Interviewer: The target is a gpW family protein from Candidatus Vondammii sp. HM_W22, with this sequence: MDCTTRLAEAKTALHNLQMGESIVNVSYNGRLTTYTPADIDKLSAYISRLGVECDESSTGSGRRGAIMFRG

The starting antibody Fv, numbered sequentially along each chain, is: VH: EVQLVQSGAEVKKPGASVKVSCKASGYTFTSYFIYWVRQAPGQGLEWIGEIVTSNGKTNFNEKFKSRATLTVDTSTSTAYLELSSLRSEDTAVYYCARGYLMRYWGQGTLVTVSS VL: DIQMTQSPSSLSASVGDRVTITCKASQNVKDNLAWFQQKPGKAPKGLIYSASRLQSGVPSRFSGSGSGTDFTLTISSLQPEDFATYYCQQNLYLSLTFGQGTKVEIK

The predicted pose of the binder on its target:
């Protein structure tokens, strides 16, 4: 499952918890992780981390040209 | 280099539809969301919606959900916004932006709705 | 629906001034807060993501702070190119929202 699909799923799960669902499931590597309202902070942290990851994965941080260092 | 190049300005009458294109280059198109944002003259930024480019899943600002359509053509790396039943208050510059961080933006497309 | 409220709506400042802009979220957005700069006739440009992290190529005079609901953008020494409108934005929830903007003008 690609990064942007995982991010969309996680944001939907957070929305459903905030709308009053007792539990939500988020897929990760073929497994379901269960979140409850007590886990809103964990899910929020996951979304934040995943959002940054998705933006960095294909373009990456810029690599400079070869840099020579002497100690 | 990442680029988002949008289609040109449009003039429309009330009740018409407009379709704005956003052609992406310099990266793997299906790896990032495309967001659509508009800005009415003298006003702030207003989110319209987003599309997952790998599978077409969309999410909209509720204000636009009944009139906006987002699509992608992965063979041309192009995203599209269609807005129907245009009103004068839809006059705005429409932007596409790439990725969760919205780091790269198109140049904007002015859509003018007037009688 | 989450609302992002910026203060002030506009301000006048001189080159060299320290400028502080605040953004208040109606709900906890954790650190999912970004700041954008927009000059007239141009697309917005990202400055800060994750509340306090500088986007690549953004001068170090820009900094962001805060978490949860209260956030601040600071320009430590205003430069001529910094006269612009600044927007905060959250992207934690399904409904992505921008603040109403803060216009920084020449005094």
């Amino acid at each position: 499952m690609d990064c942007t699909t995982r991010l969309a799923e996680a944001k939907t799960a957070l929305h459903n918890l905030q709308m009053g669902e007792s539990i939500v499931n988020v897929s990760y590597n073929g497994r379901l992780t269960t979140y409850t309202p007590a886990d809103i902070d964990k899910l929020s942290a996951y979304i934040s981390r995943l959002g940054v990851e998705c933006d960095e994965s294909s373009t990456g941080s810029g690599r400079r040209g070869a840099i020579m260092f002497r100690g | 280099e990442v680029q988002l190049v949008q289609s040109g300005a449009e003039v429309k009458k009330p009740g018409a539809s407009v379709k704005v294109s956003c052609k992406a280059s310099g990266y793997t198109f299906t790896s990032y969301f495309i967001y659509w944002v508009r800005q009415a003259p003298g006003q702030g930024l207003e989110w319209i919606g987003e599309i997952v480019t790998s599978n077409g899943k969309t999410n909209f600002n509720e204000k636009f959900k009944s009139r906006a359509t987002l699509t992608v053509d992965t063979s041309t790396s192009t995203a599209y916004l269609e807005l129907s039943s245009l009103r004068s208050e839809d006059t705005a510059v429409y932007y596409c932006a790439r990725g969760y961080l919205m780091r790269y933006w198109g140049q904007g497309t002015l859509v003018t709705v007037s009688s | 629906d989450i609302q992002m409220t910026q203060s002030p709506s506009s301000l006048s400042a001189s080159v060299g001034d320290r400028v502080t802009i605040t953004c208040k979220a109606s709900q906890n957005v954790k650190d999912n807060l970004a700041w954008f700069q927009q000059k007239p006739g141009k697309a917005p440009k990202g400055l800060i993501y994750s509340a306090s992290r500088l986007q690549s190529g953004v001068p170090s005079r820009f900094s962001g702070s805060g978490s949860g609901t209260d956030f601040t953008l600071t320009i430590s020494s205003l430069q001529p190119e910094d006269f612009a409108t600044y927007y905060c934005q959250q992207n934690l929830y399904l409904s992505l929202t921008f603040g109403q903007g803060t216009k920084v003008e020449i005094k």

Designer: Every structure and every effect on binding described here comes from computation, not from measurement.

Interviewer: What does H:Y32H do, in the heavy chain's CDR-H1?

Designer: It is predicted to be helpful. H:Tyr32 hydrogen-bonds to the backbone of target Asp55 and Thr59 and lies against Asp55 and Ser58. Histidine keeps the Asp55 contact but bonds to the backbone of Cys54 instead. The shorter ring may suit this end of the target helix, though that is a tentative reading. This variant becomes the parent sequence.

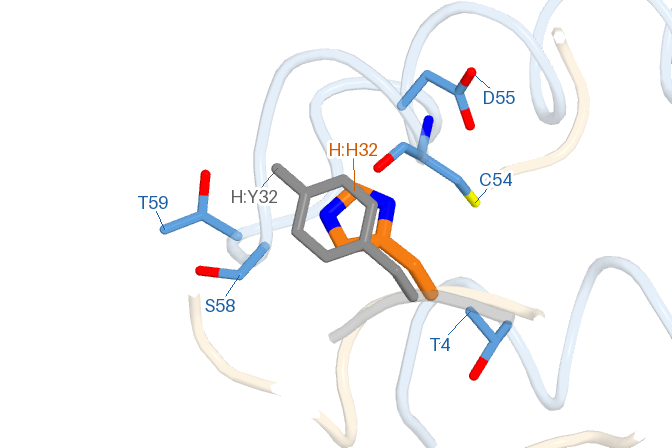
H:Y32H near target Cys54, Asp55, Ser58 and Thr59, with the old side chain gray, the new one orange and target residues blue. Each close-up shows one of several predicted models, with close polar atoms joined by dashes; the text goes by what most predictions agree on, which may be fewer bonds.

Interviewer: What about H:T30N together with H:Y100R, in CDR-H3?

Designer: Predicted binding is weaker, so neither is kept. In the parent, H:Thr30 only grazes target Asp2 and Thr4, while H:Tyr100 rests against Leu7 and Gly51 and bonds to Asp55 through its backbone. The variant has no reliable placement. Trading a ring for a flexible charge beside leucine is a plausible cause, but the two mutations can't be separated.

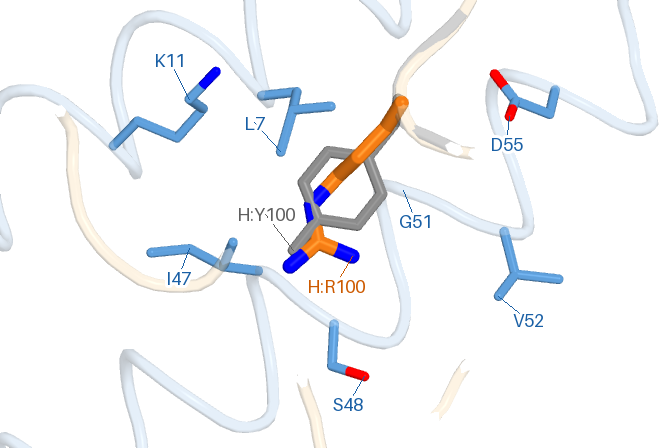
H:Y100R with target Leu7, Gly51 and Asp55.

Interviewer: And L:L94Q, in the light chain's CDR-L3?

Designer: That gives a poorer predicted binder, and leucine stays. L:Leu94 lies against target Lys11 and His15. Glutamine adds a hydrogen bond to His15 but lets go of Lys11, and L:Lys30 loses touch with target Ser44. Nonpolar cover for the lysine's hydrocarbon stem seems worth more than the new bond.

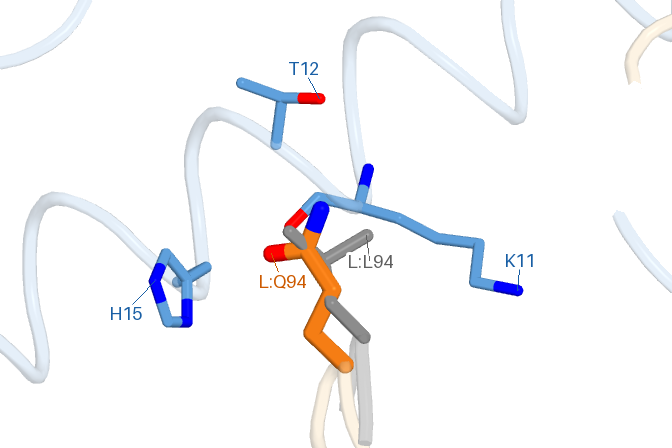
L:L94Q with target Lys11, Thr12 and His15.

Interviewer: How does H:Y100F fare?

Designer: It is predicted to be harmful and is dropped. Phenylalanine keeps the contacts with target Leu7, Gly51 and Asp55, although H:Ser54 loses a hydrogen bond to target Thr5 elsewhere. The tyrosine hydroxyl appears to matter, but the local contacts don't show why.

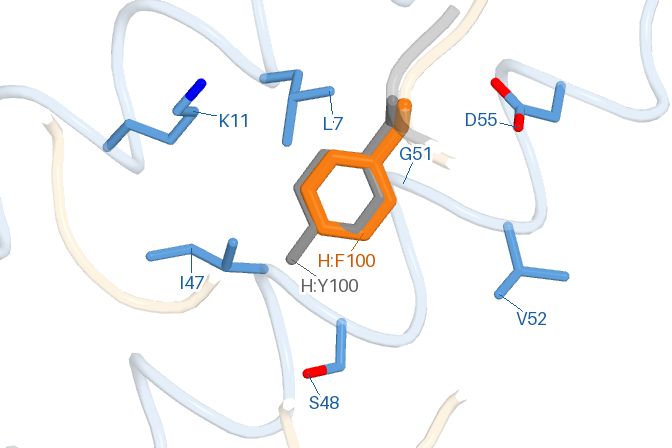
H:Y100F with target Leu7, Gly51 and Asp55.

Interviewer: What happens with H:G99K, one position earlier?

Designer: Predicted binding is much weaker, so glycine stays. H:Gly99 only brushes target Asp55. Lysine might seem a natural partner for that acid, yet the complex can no longer be modelled with confidence. There may be no room for a side chain, or the loop may need glycine's backbone freedom.

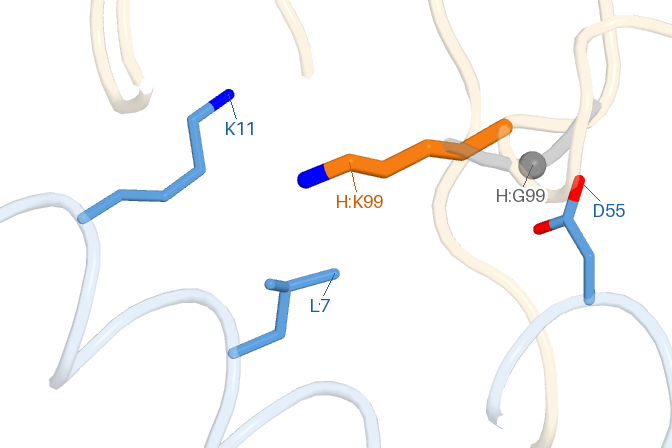
H:G99K, laid onto the parent's pose, with target Leu7, Lys11 and Asp55.

Interviewer: What if H:H32Y restores the tyrosine, along with L:S95P?

Designer: The pair is predicted to be harmless, with no real gain, so the parent stands. Tyrosine keeps target Asp55 but loses the Cys54 bond, and neither serine nor proline at L:95 holds the target steadily. Elsewhere H:Tyr35 bonds to target Lys11, H:Asn59 bonds to Thr12 and H:Lys57 meets Ala8, while H:Ser54 loses Thr5. These shifts may cancel out.

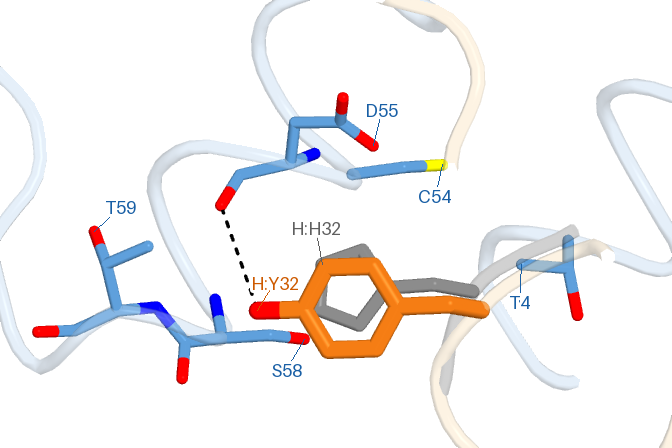
H:H32Y with target Cys54, Asp55 and Ser58.

Interviewer: And H:T30Y, in CDR-H1?

Designer: It is predicted to be damaging and isn't kept. Where threonine skims target Asp2 and Thr4, tyrosine reaches Ser57 and Ser58, just beyond the helix. Meanwhile H:His32 stops resting against target Asp55. The large ring may be buying a peripheral contact at the cost of a more useful one.

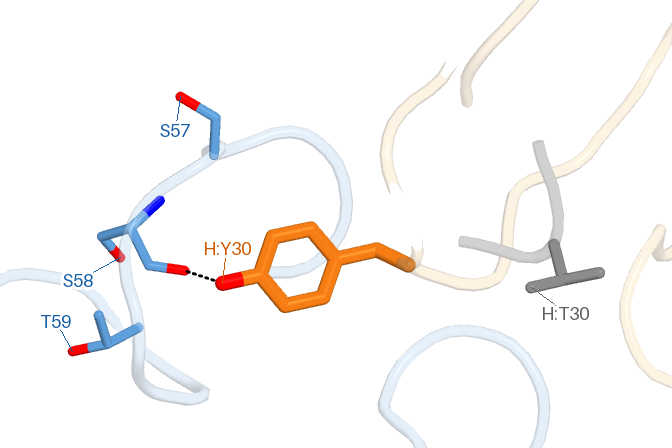
H:T30Y, with the old binder laid onto the new pose, near target Ser57, Ser58 and Thr59.

Interviewer: What does H:G99Y do?

Designer: It makes a far poorer predicted binder and is discarded. As with lysine, glycine's faint contact with target Asp55 gives way to an uncertain pose. A charged chain and an aromatic ring fare alike, which suggests a problem of space or loop shape.

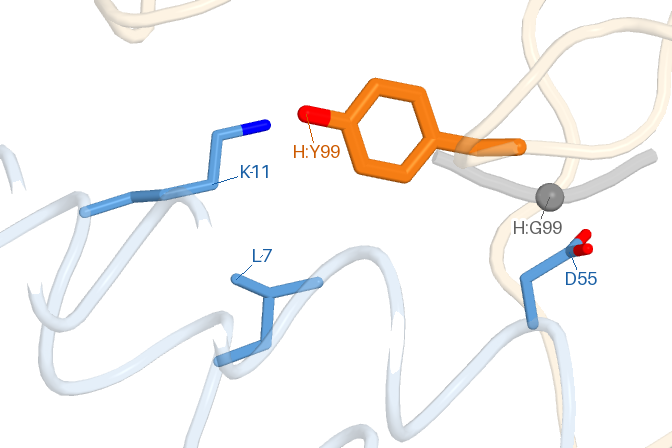
H:G99Y with target Leu7, Lys11 and Asp55.

Interviewer: How about H:Y100K with L:L94F?

Designer: Together they are predicted to be very harmful, and the parent is unchanged. They replace both the ring against target Leu7 and Gly51 and the leucine against Lys11 and His15. No trustworthy pose emerges, so I can't describe new contacts or divide the blame.

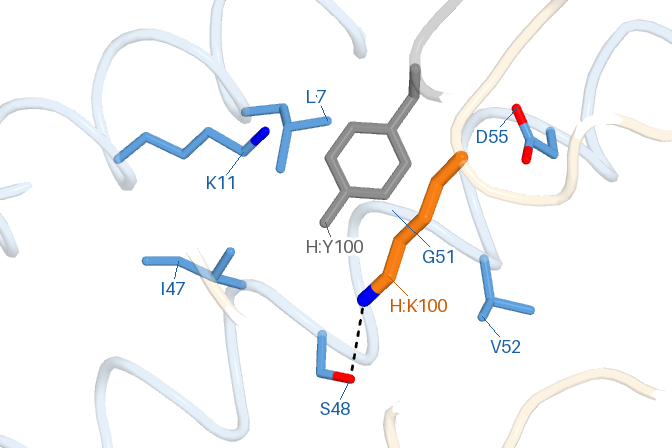
H:Y100K with target Leu7, Gly51 and Asp55.

Interviewer: And H:G99T with L:Y93H?

Designer: Predicted binding is far weaker, and both are dropped. In the parent, L:Tyr93 covers target Leu14 and Gln18, and H:Gly99 sits at the edge of Asp55. The variant's placement is unreliable. Losing glycine could be enough, given the other mutations there, so this says little about the histidine.

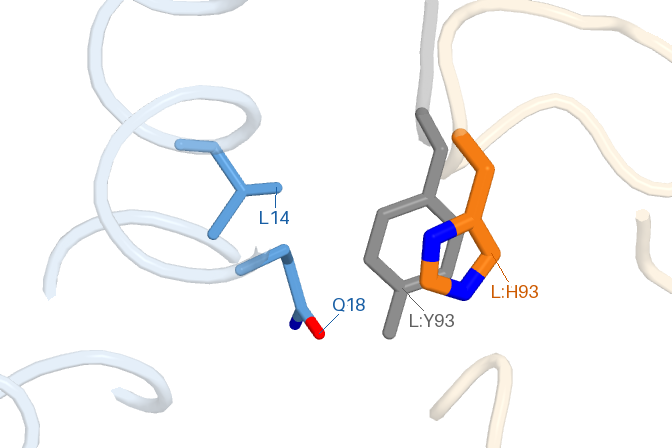
L:Y93H, laid onto the parent's pose, with target Leu14 and Gln18.

Interviewer: What about L:K30Y, in CDR-L1?

Designer: This one is predicted to be advantageous. L:Lys30 forms a salt bridge with target Asp41 and lies against it and Ser44. Tyrosine still touches both and replaces the salt bridge with a hydrogen bond, while L:Asn91 gains a backbone bond to target Lys11. A rigid ring may cover this helix surface better than a mobile lysine while still satisfying the acid. The variant is the new parent sequence.

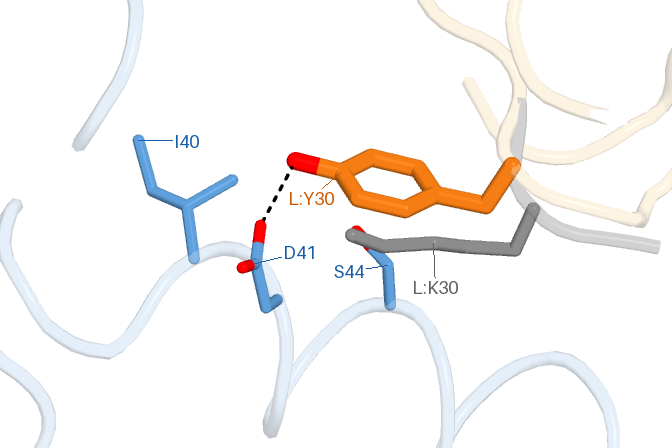
L:K30Y with target Ile40, Asp41 and Ser44.

Interviewer: On that parent, what does H:H32Y do alone?

Designer: It is predicted to be tolerated, with essentially no change, so histidine stays. Tyrosine gives up the bond to the target's Cys54 backbone and lies against Asp55 and Ser58. Histidine's earlier advantage therefore seems to depend on context, and that bond isn't essential.

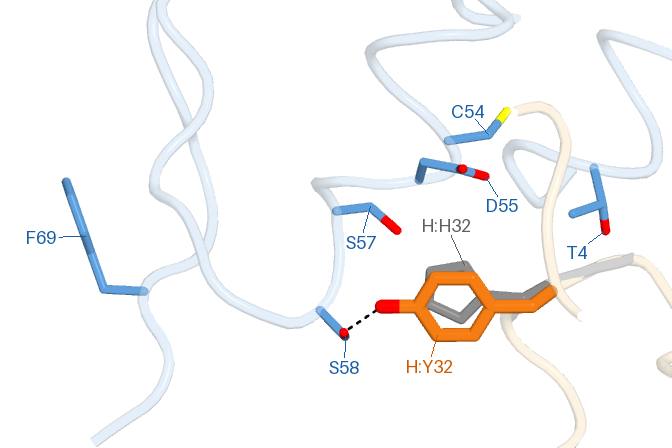
H:H32Y with target Cys54, Asp55 and Ser58.

Interviewer: What comes of H:Y100F with H:L101Y?

Designer: The result is a poorer predicted binder, so neither is taken up. Phenylalanine again preserves the contacts with target Leu7, Gly51 and Asp55. At H:101, tyrosine keeps the backbone bond to Asp55 but lacks leucine's close fit against it. H:Y100F is already unfavorable alone, so I can't fault H:L101Y from this.

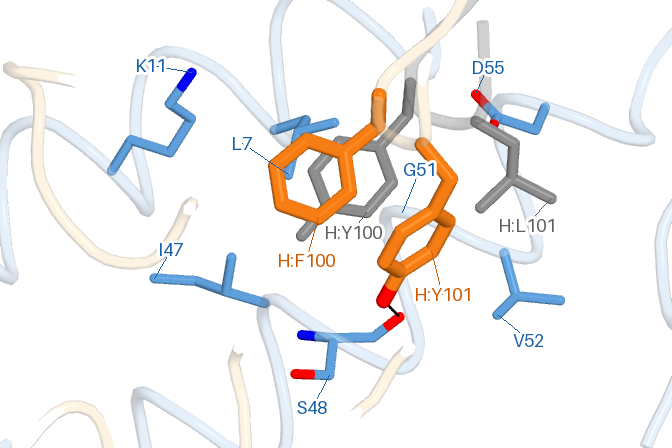
H:Y100F and H:L101Y with target Leu7, Gly51, Val52 and Asp55.

Interviewer: And L:Y30H with the framework mutation L:Y49D?

Designer: They are predicted to be harmful, and both tyrosines stay. Histidine still lies against target Asp41 and Ser44, but its hydrogen bond goes to Ser44 instead of Asp41. L:Tyr49 covers target Val52, which aspartate hardly reaches. L:Arg53 gains a salt bridge to target Glu56, apparently too little to compensate. Uncovering the valine and losing the Asp41 bond could each contribute.

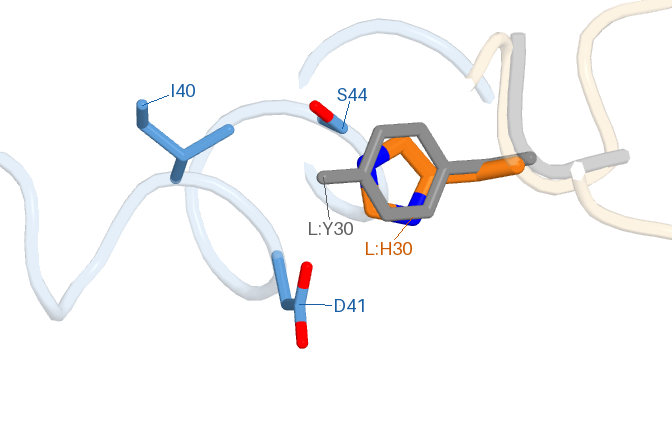
L:Y30H with target Ile40, Asp41 and Ser44.

Interviewer: What does H:H32P do?

Designer: It is predicted to be severely damaging and is rejected. Proline leaves target Cys54 and Asp55 and touches Thr4 instead. L:Asn32 gains a bond to the target's Ser44 backbone and L:Tyr93 to Gln18, but bonds are lost from H:Asn55 to Thr5, L:Tyr30 to Asp41 and the L:Tyr93 backbone to Lys11. Proline's constrained backbone may reshape the loop and shift the whole interface.

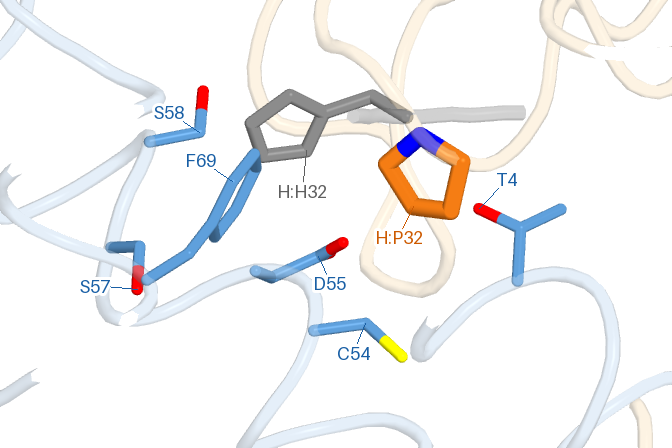
H:H32P with target Thr4, Cys54 and Asp55.

Interviewer: How does H:R103I fare, in CDR-H3?

Designer: Predicted binding is weaker, so arginine remains. H:Arg103 makes only a marginal contact with target Asp55, and isoleucine makes no lasting one. A positive charge near that acid may help, or arginine may support the loop, but the contacts don't settle it.

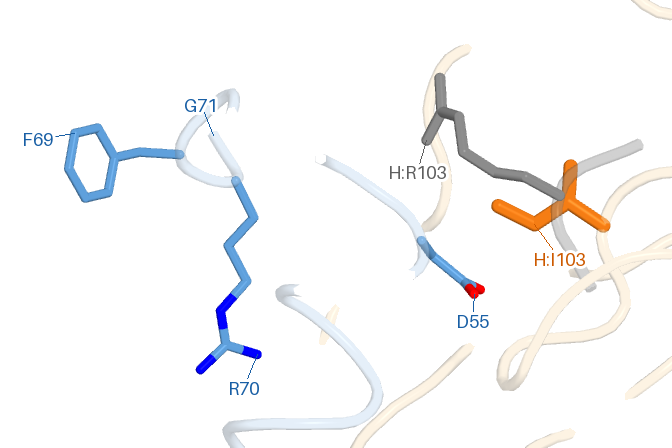
H:R103I with target Asp55, Phe69, Arg70 and Gly71.

Interviewer: And L:S56R, in CDR-L2?

Designer: It is predicted to be neutral and isn't carried forward. Neither serine nor arginine engages the target consistently, so the added charge presumably has no partner.

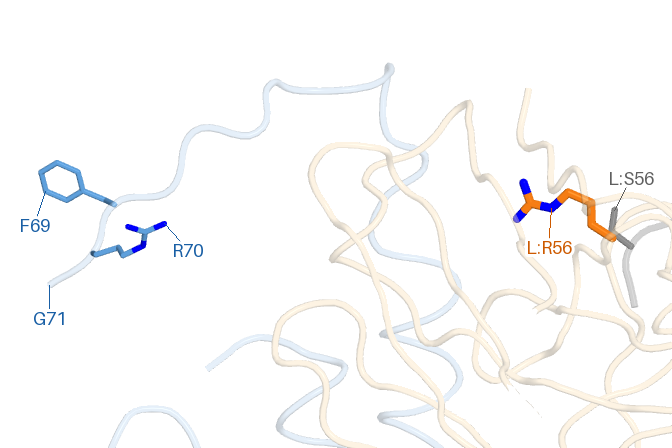
L:S56R with target Phe69, Arg70 and Gly71.

Interviewer: What about H:L101Y with L:N32I, in CDR-L1?

Designer: Predicted binding is stronger, and both are kept. L:Asn32 hydrogen-bonds to target Ser48, whereas isoleucine nestles against Ile47 and Ser48. H:Tyr101 retains the backbone bond to target Asp55 without leucine's close fit. H:Tyr100 gains contact with target Lys11, while H:Phe33 loses Ala8 and L:Tyr93 loses its backbone bond to Lys11. Nonpolar contact with Ile47 is an appealing explanation, but neither mutation is tested alone.

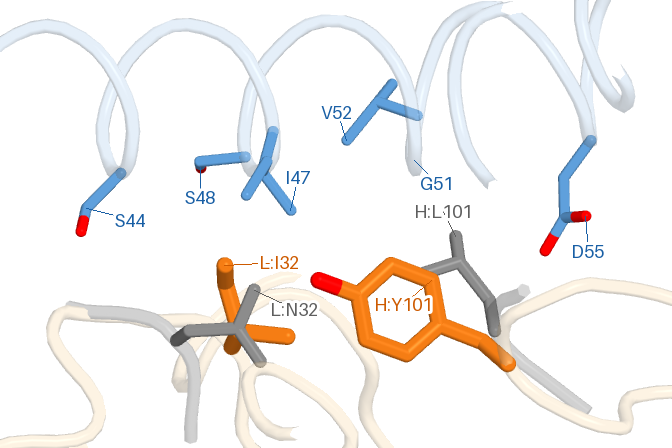
L:N32I and H:L101Y with target Ile47, Ser48, Val52 and Asp55.

Interviewer: Where does that leave the design?

Designer: That variant is the best overall, carrying H:Y32H, H:L101Y, L:K30Y and L:N32I. It is a much better predicted binder than the start, and its interface is modelled with confidence. Its sequence is: VH: EVQLVQSGAEVKKPGASVKVSCKASGYTFTSHFIYWVRQAPGQGLEWIGEIVTSNGKTNFNEKFKSRATLTVDTSTSTAYLELSSLRSEDTAVYYCARGYYMRYWGQGTLVTVSS VL: DIQMTQSPSSLSASVGDRVTITCKASQNVYDILAWFQQKPGKAPKGLIYSASRLQSGVPSRFSGSGSGTDFTLTISSLQPEDFATYYCQQNLYLSLTFGQGTKVEIK

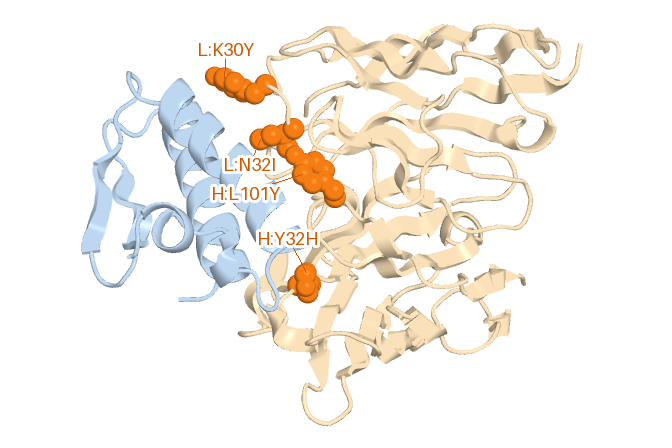
The whole final complex, with the target pale blue, the binder pale orange and side chains that differ from the start as orange spheres.

Interviewer: So what does this target want from a binder?

Designer: The predictions favor rings and nonpolar side chains laid along its helices, with hydrogen bonds at the polar sites. Central is tyrosine at H:100, against target Leu7, Lys11 and Gly51, where even phenylalanine falls short. The backbones of H:100 and H:101 hold target Asp55, with glycine preferred at H:99 and arginine at H:103. Histidine or tyrosine suits H:32. Near the target's N-terminus, H:Phe33 and H:Val52 cover Thr4, and H:Ser54 and H:Asn55 bond to Thr5.

On the light chain, they favor tyrosine at L:30 for target Asp41 and Ser44, and leucine at L:94 for Lys11 and His15. Isoleucine at L:32, against target Ile47, is supported only in combination with H:Tyr101. The best design also has L:Leu92 and L:Tyr93 covering target Leu14, L:Tyr49 covering Val52, and L:Asp31 and L:Asn91 bonding to Ser48 and Lys11 respectively.

They disfavor side chains at H:99, proline at H:32 and tyrosine at H:30, and, on the evidence of paired mutations, positive charges at H:100. A new hydrogen bond or salt bridge is no sure gain, especially when it comes with a loss of nonpolar contact.